Substitutions in a minibinder against a Chloroflexota STAS domain-containing protein

Target, a STAS domain-containing protein from Chloroflexota: MEIKVSTQNGRVPITILHVDGNLDSNTAVPFQKKAEELIKGGARYILIDLAHSSFVTSRGLGAIHQIFKELNAIHPDATLNEEDIRKGIFAGTYTSPYLKVANLSEESKLVFKTTGFDLYIESYDDTKEAIAAF

Starting minibinder, 89 residues: GMDYRVIGKLEDPADRDRVASVLERYYPDPKFEGDSYIMYDKNATENEALNKLREVKAVIKRELPGVKVYAANLPADPEEVYNIIFGGN

Predicted complex (target, then binder):
Amino acid sequence: MEIKVSTQNGRVPITILHVDGNLDSNTAVPFQKKAEELIKGGARYILIDLAHSSFVTSRGLGAIHQIFKELNAIHPDATLNEEDIRKGIFAGTYTSPYLKVANLSEESKLVFKTTGFDLYIESYDDTKEAIAAF
Amino acid sequence: GMDYRVIGKLEDPADRDRVASVLERYYPDPKFEGDSYIMYDKNATENEALNKLREVKAVIKRELPGVKVYAANLPADPEEVYNIIFGGN
Repeated sequence: MEIKVSTQNGRVPITILHVDGNLDSNTAVPFQKKAEELIKGGARYILIDLAHSSFVTSRGLGAIHQIFKELNAIHPDATLNEEDIRKGIFAGTYTSPYLKVANLSEESKLVFKTTGFDLYIESYDDTKEAIAAF
Repeated sequence: GMDYRVIGKLEDPADRDRVASVLERYYPDPKFEGDSYIMYDKNATENEALNKLREVKAVIKRELPGVKVYAANLPADPEEVYNIIFGGN
């Protein structure tokens, strides 16, 4: 698995993680550590580009969830606690403003849907749409 | 190991019976509902479950050219899935 990093300016500066390879039990920890390094270095809005990733396992989703938690913790305008976020997710009134995904494979869409990940992490069919949605 | 499930989708529901014929060679009792299907691997590792699915997809490609299926693995126990994804507090 390789990760290339780029930046794009939309309404905010967006850090794009271009993942080449699958997110599974072997790659989840290195992937999470890379994102944490970027956040420590100042990244605040992250797009995960999965165009070159055939699938994501539950371990891969766990890594993405940890990145979601870290972005919420670092943002000074994040006023909702974990319980209020859960309530908003189930009510359909909350999705992450700081973390989005693009270019999911059909298999990864199945995993997102089945696990409920699609309820709070917005996904887009291309990178341009995802950037515009921040 | 643990139990895994395959969650799957047919591109064309008309291919159901032909796809089921292949799946039944590798998985006990595949269940179809509409364009979706599910079956289980008992007592496997993640790699074993993924390798078996890769082999089955190759068989479908070889024996049923032009038939498209989508399939992914998750642990079979929804509580285990939840703990893996969200339980790292």

The target site combines hydrophobic residues, including Phe55, Leu110 and Phe117, with polar ones such as Ser25, Thr57 and Glu107. All structures and binding effects here are computed, and none is measured. Every substitution is in the binder, and each design builds on the best design so far.

How does Ile7 to Val with Glu46 to Asp stack up against the start? Ile7, in strand 1, rests on target Leu110 and Thr114. Glu46, in helix 2, hydrogen-bonds to target Ser25 and Thr57.

Result: Behind it in predicted binding. Val7 only grazes its partners, and Asp46 keeps a bond to Ser25 but loses that residue's backbone and Thr57. Both side chains may be too short, though their effects are not separated.

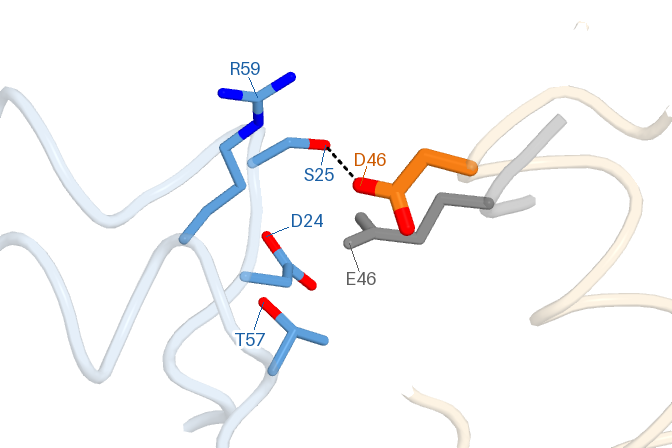
Glu46 to Asp, old side chain gray and new orange, with target Asp24, Ser25, Thr57 and Arg59 in blue. In every panel, a dashed line is a polar contact in that particular model; the text follows the consensus of the predictions, so the two can differ.

Does Gly8 to Leu with Ile85 to Leu retain, exceed or fall short of the starting binding? Gly8, in strand 1, brushes target Leu110. Ile85, in helix 3, nestles among target Ser58, Leu61, Thr115 and Phe117.

Result: It is predicted to fall far short, with no reliable bound arrangement. Added bulk at 8 or altered branching at 85 could spoil the fit.

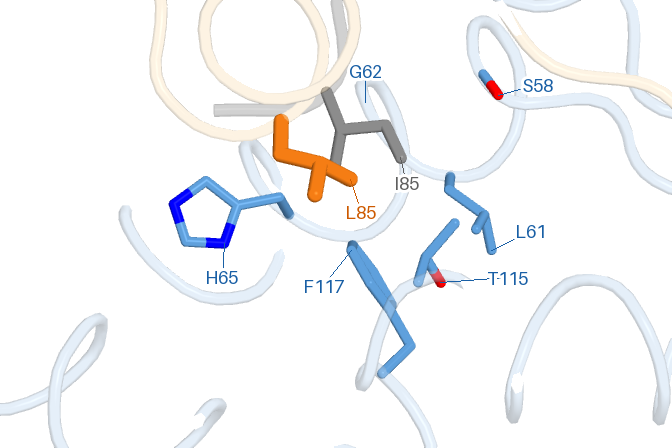
Ile85 to Leu, with target Ser58, Leu61, Thr115 and Phe117.

Is Asp29 to Asn a good or bad idea for binding? This loop residue has no stable target contact.

Result: Neither, really. Predicted binding holds steady. Asn29 also finds no partner, so this charge seems unimportant.

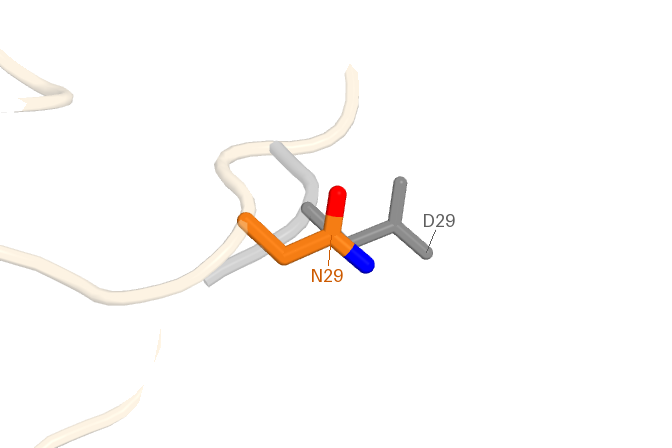
Asp29 to Asn, with no target residue nearby.

How does Lys57 to Val with Ile84 to Leu compare with the start, still the best design so far? Lys57, in helix 2, forms a salt bridge with target Glu107. Ile84, in helix 3, lies against target Ser58 and Arg59.

Result: Far behind in predicted binding, and the binder cannot be placed with confidence. Valine cannot form the salt bridge, but reshaping position 84 may also contribute.

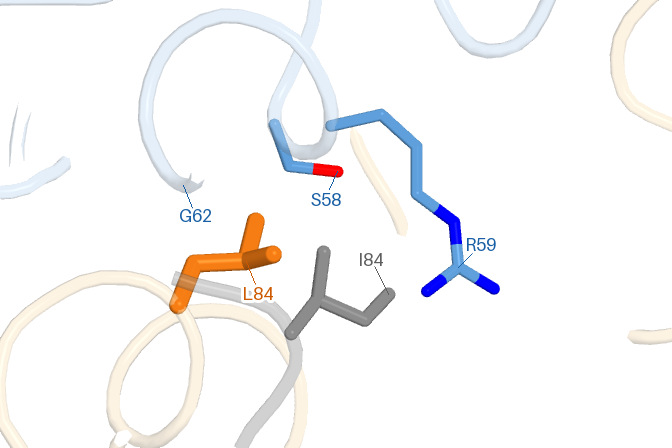
Ile84 to Leu, overlaid on the earlier pose, with target Ser58, Arg59 and Gly62.

Does Arg54 to Ile retain, exceed or fall short of the starting binding? Arg54, in helix 2, makes no lasting target contact.

Result: It exceeds it in the prediction and is carried forward. Ile54 settles against target Phe55, whose ring probably suits a hydrophobic neighbor. Binder Glu46 also gains contact with target Arg59, and binder Asn47 a hydrogen bond to target Ser25.

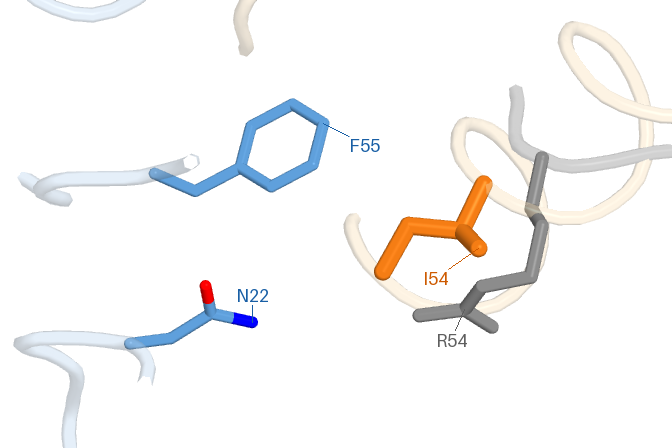
Arg54 to Ile, with target Asn22 and Phe55.

Is Phe86 to Leu a good or bad idea? Phe86, in helix 3, meets target His65, Phe117 and Tyr120.

Result: A bad idea, as predicted binding drops. Leu86 keeps only His65, suggesting that the larger ring is needed to span this aromatic patch.

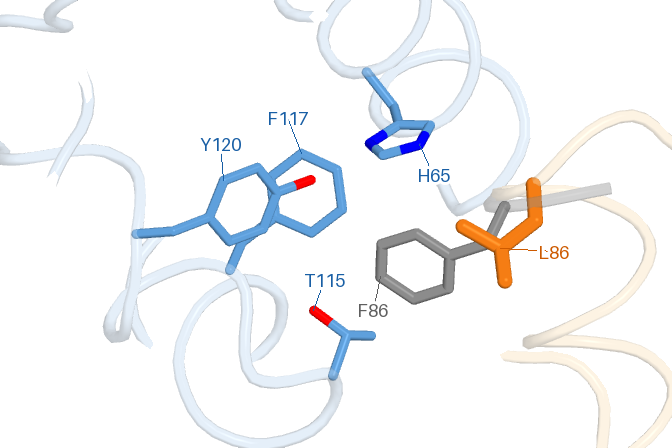
Phe86 to Leu, with target His65, Phe117 and Tyr120.

How does Asn47 to Gln with Ala71 to Val stack up against the best design so far? Asn47, in helix 2, hydrogen-bonds to target Ser25 and Asn26. Ala71, in strand 4, skims target Phe55, Glu107 and Leu110.

Result: Roughly level in predicted binding, and not kept. Gln47 bonds to target Asp24 and leans on Asn26, while Val71 makes only light contact. Elsewhere, binder Lys57 and Ala72 gain packing and Ile7 loses it, so the changes may cancel.

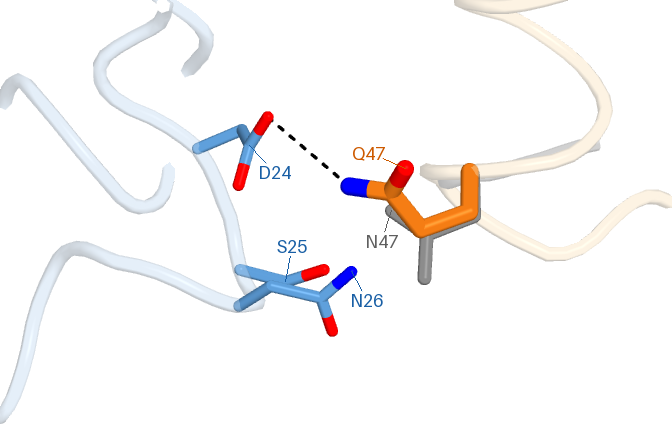
Asn47 to Gln, with target Asp24, Ser25 and Asn26.

Does Lys57 to Gln with Phe86 to Leu match, exceed or fall short of the best design so far? Lys57 now touches target Phe55 besides pairing with Glu107, and Phe86 spans the aromatic patch.

Result: Its modelled binding falls short. Gln57 loses the salt bridge and Leu86 again holds only target His65. Despite new contacts from binder Glu46 and Leu53, the losses seem to dominate. Leu86 is unfavorable alone, so the share due to Gln57 is unclear.

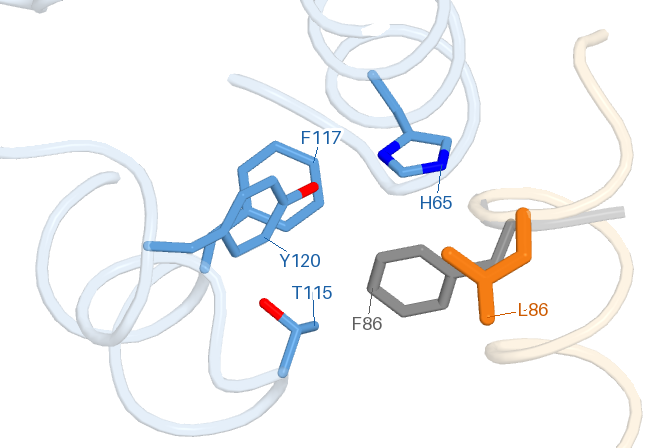
Phe86 to Leu, with target His65, Thr115, Phe117 and Tyr120.

Is Lys57 to Trp a good or bad idea? The lysine's target partners are Phe55 and Glu107.

Result: A bad idea. Predicted binding drops sharply, and no dependable complex emerges. Tryptophan removes the positive charge and may be too bulky here.

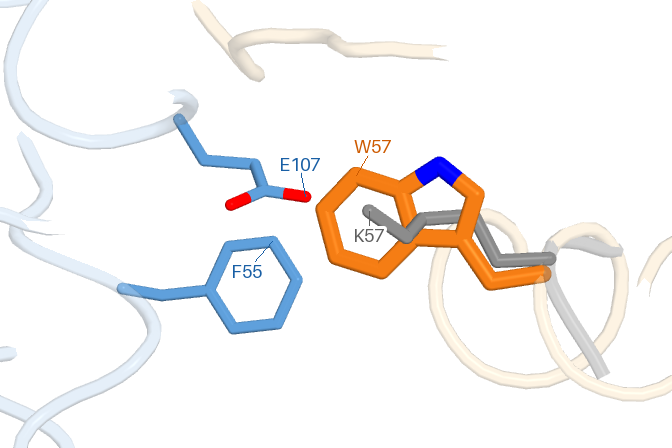
Lys57 to Trp, overlaid on the earlier pose, with target Phe55 and Glu107.

How does Lys42 to Tyr compare with the best design so far? Lys42, in strand 3, has no consistent target partner.

Result: Roughly level in computed binding. Tyr42 likewise stays outside the interface.

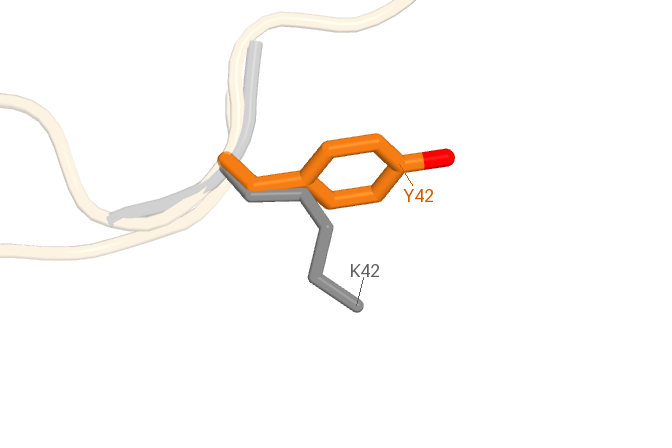
Lys42 to Tyr, with no target residue nearby.

Does Ala20 to Arg retain, raise or lower binding? Ala20, in helix 1, makes no stable target contact.

Result: Predicted binding is retained, probably because even arginine's long side chain finds no partner from here.

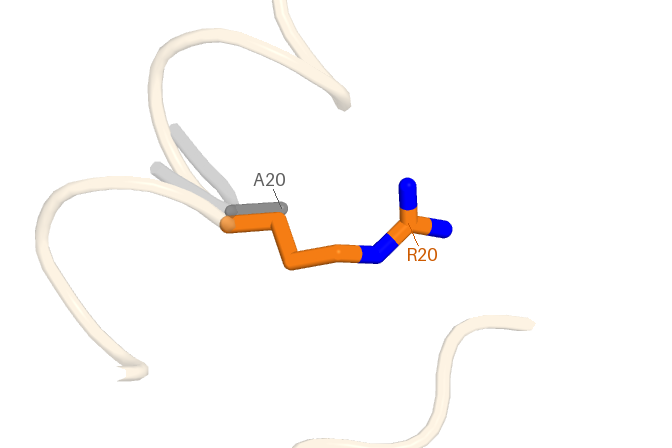
Ala20 to Arg, with no target residue nearby.

Is Gly88 to Arg a good or bad idea? This loop glycine brushes target Gln66 and Lys69.

Result: Neither, as expected binding holds steady. Arg88 forms no lasting contact. The best design so far still carries only Arg54 to Ile.

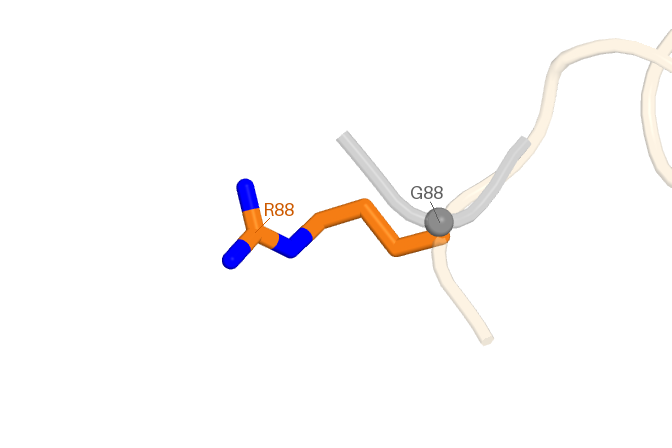
Gly88 to Arg, with no target residue nearby.

How does Leu53 to Val with Val69 to His stack up against that design? Leu53, in helix 2, grazes target Phe55, and Val69, in strand 4, grazes target Glu107.

Result: Ahead of it in predicted binding, and both substitutions are carried forward. Val53 sits against Phe55, while His69 remains marginal. Binder Pro75 gains contact with target Ser58, and binder Asn47 loses its bond to target Ser25. Closer packing around Phe55 is a plausible cause, but neither substitution is tested alone.

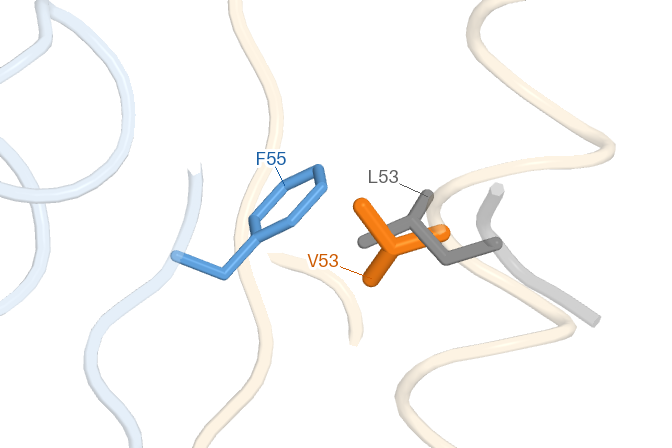
Leu53 to Val, with target Phe55.

Does Ala72 to Val match, exceed or fall short of the best design so far? Ala72, in strand 4, lightly touches target Glu107, Leu110 and Val111.

Result: Predicted binding falls short. Val72 presses against all three, but binder Ile7 loses its packing with target Leu110 and Thr114, as does binder Lys9 with Leu110. The extra bulk may displace strand 1.

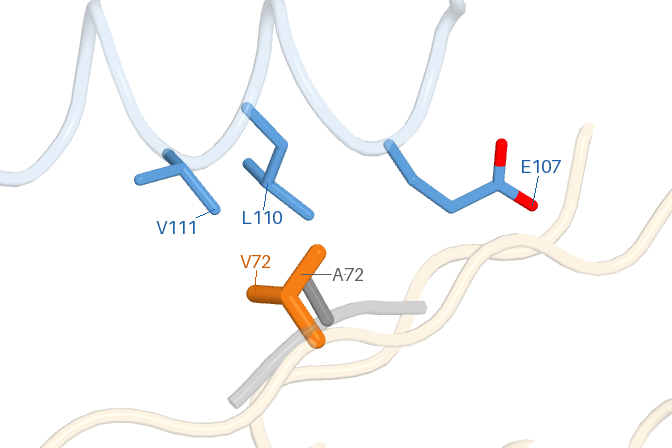
Ala72 to Val, with target Glu107, Leu110 and Val111.

Is Lys57 to Ala with Ala71 to Tyr a good or bad idea? Lys57 lies along target Phe55 and Glu107, holding its salt bridge. Ala71 skims both, plus target Leu110.

Result: A bad idea, with a large predicted drop and no trustworthy placement. The missing salt bridge, crowding by tyrosine, or both could be responsible.

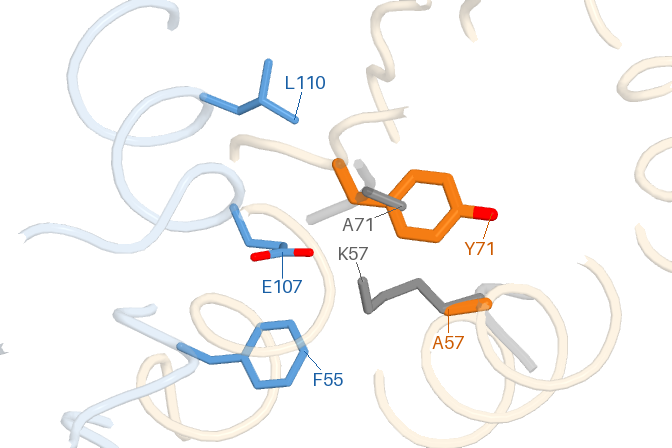
Lys57 to Ala and Ala71 to Tyr, overlaid on the earlier pose, with target Phe55, Glu107 and Leu110.

How does Ala71 to His compare with the best design so far? The alanine only just reaches target Phe55, Glu107 and Leu110.

Result: Behind it in modelled binding. His71 makes the same faint contacts, and binder Asn47 regains its bond to target Ser25, so the contacts do not explain the decline.

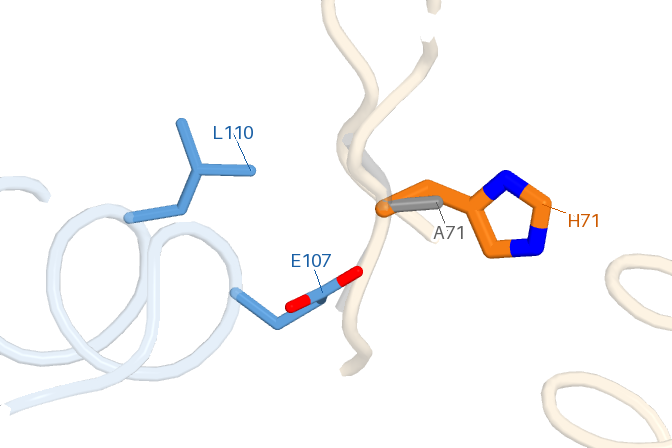
Ala71 to His, with target Glu107 and Leu110.

Does Lys57 to Met retain, raise or lower binding? Lysine offers packing to target Phe55 and Glu107, and an opposite charge to the latter.

Result: Predicted binding is lower. Met57 hardly reaches Glu107, and binder Ile7, Lys9 and Val53 lose some packing. Methionine is similar in size but neutral, which suggests that the charge matters.

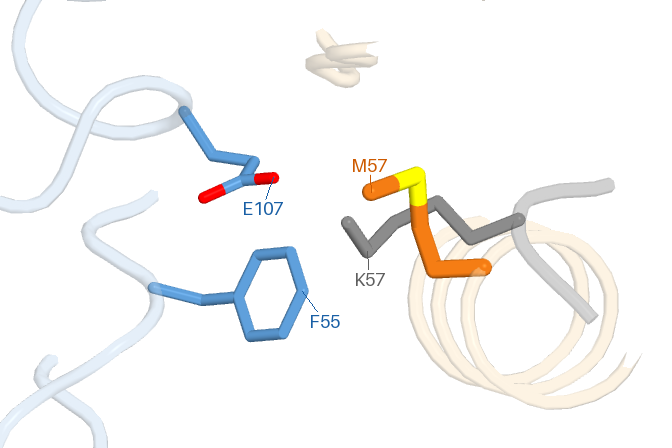
Lys57 to Met, with target Phe55 and Glu107.

Is Asn73 to Asp a good or bad idea? Asn73, in strand 4, brushes target Thr57 and Val111.

Result: A bad idea, as computed binding drops. Asp73 brushes only Val111, and binder Lys9 and Pro75 lose their hold on target Leu110 and Ser58, respectively. An unpaired charge may be costly so close to the interface.

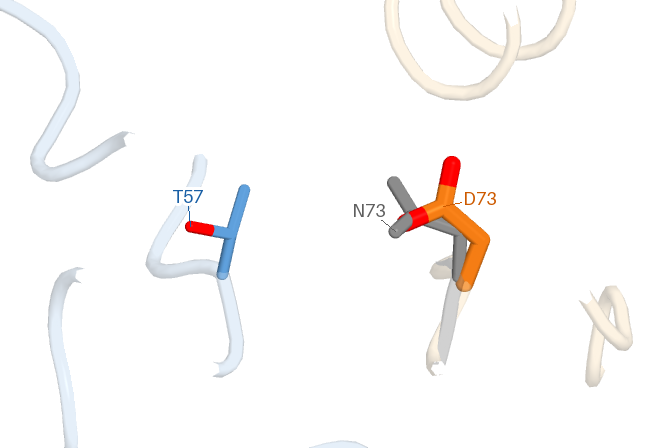
Asn73 to Asp, with target Thr57.

The best design overall carries Leu53 to Val, Arg54 to Ile and Val69 to His. It is predicted to bind far better than the start, with a confidently modelled interface.

Final sequence: GMDYRVIGKLEDPADRDRVASVLERYYPDPKFEGDSYIMYDKNATENEALNKVIEVKAVIKRELPGVKHYAANLPADPEEVYNIIFGGN

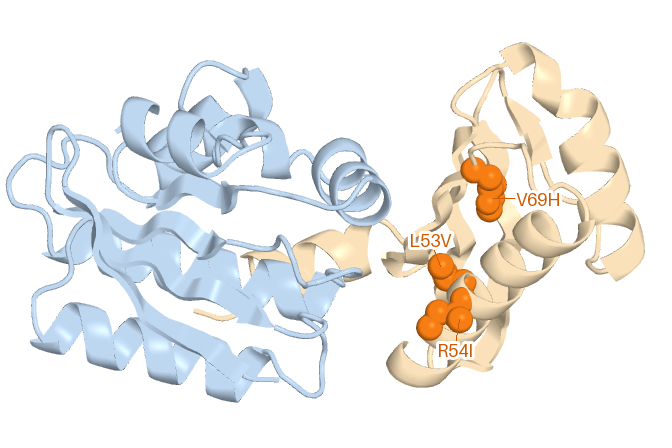
The final complex, target pale blue and binder pale orange, with side chains that differ from the start as orange spheres.

What does this target want from a binder? The predictions favor aliphatic side chains around target Phe55, supplied by binder Leu50, Val53 and Ile54, beside a positively charged Lys57 that pairs with target Glu107. They also favor an aromatic ring at binder position 86, reaching target His65, Phe117 and Tyr120. Binder Ile7, Ile84 and Ile85 add hydrophobic packing, and Glu46 has the reach to hydrogen-bond with target Ser25 and Thr57. These four look worth keeping, though each is changed only as part of a pair.

The predictions disfavor neutral replacements for binder Lys57, leucine at 86, and, along strand 4, histidine at 71, valine at 72 or aspartate at 73. The substitutions at binder positions 20, 29, 42 and 88, outside the main interface, leave predicted binding about the same.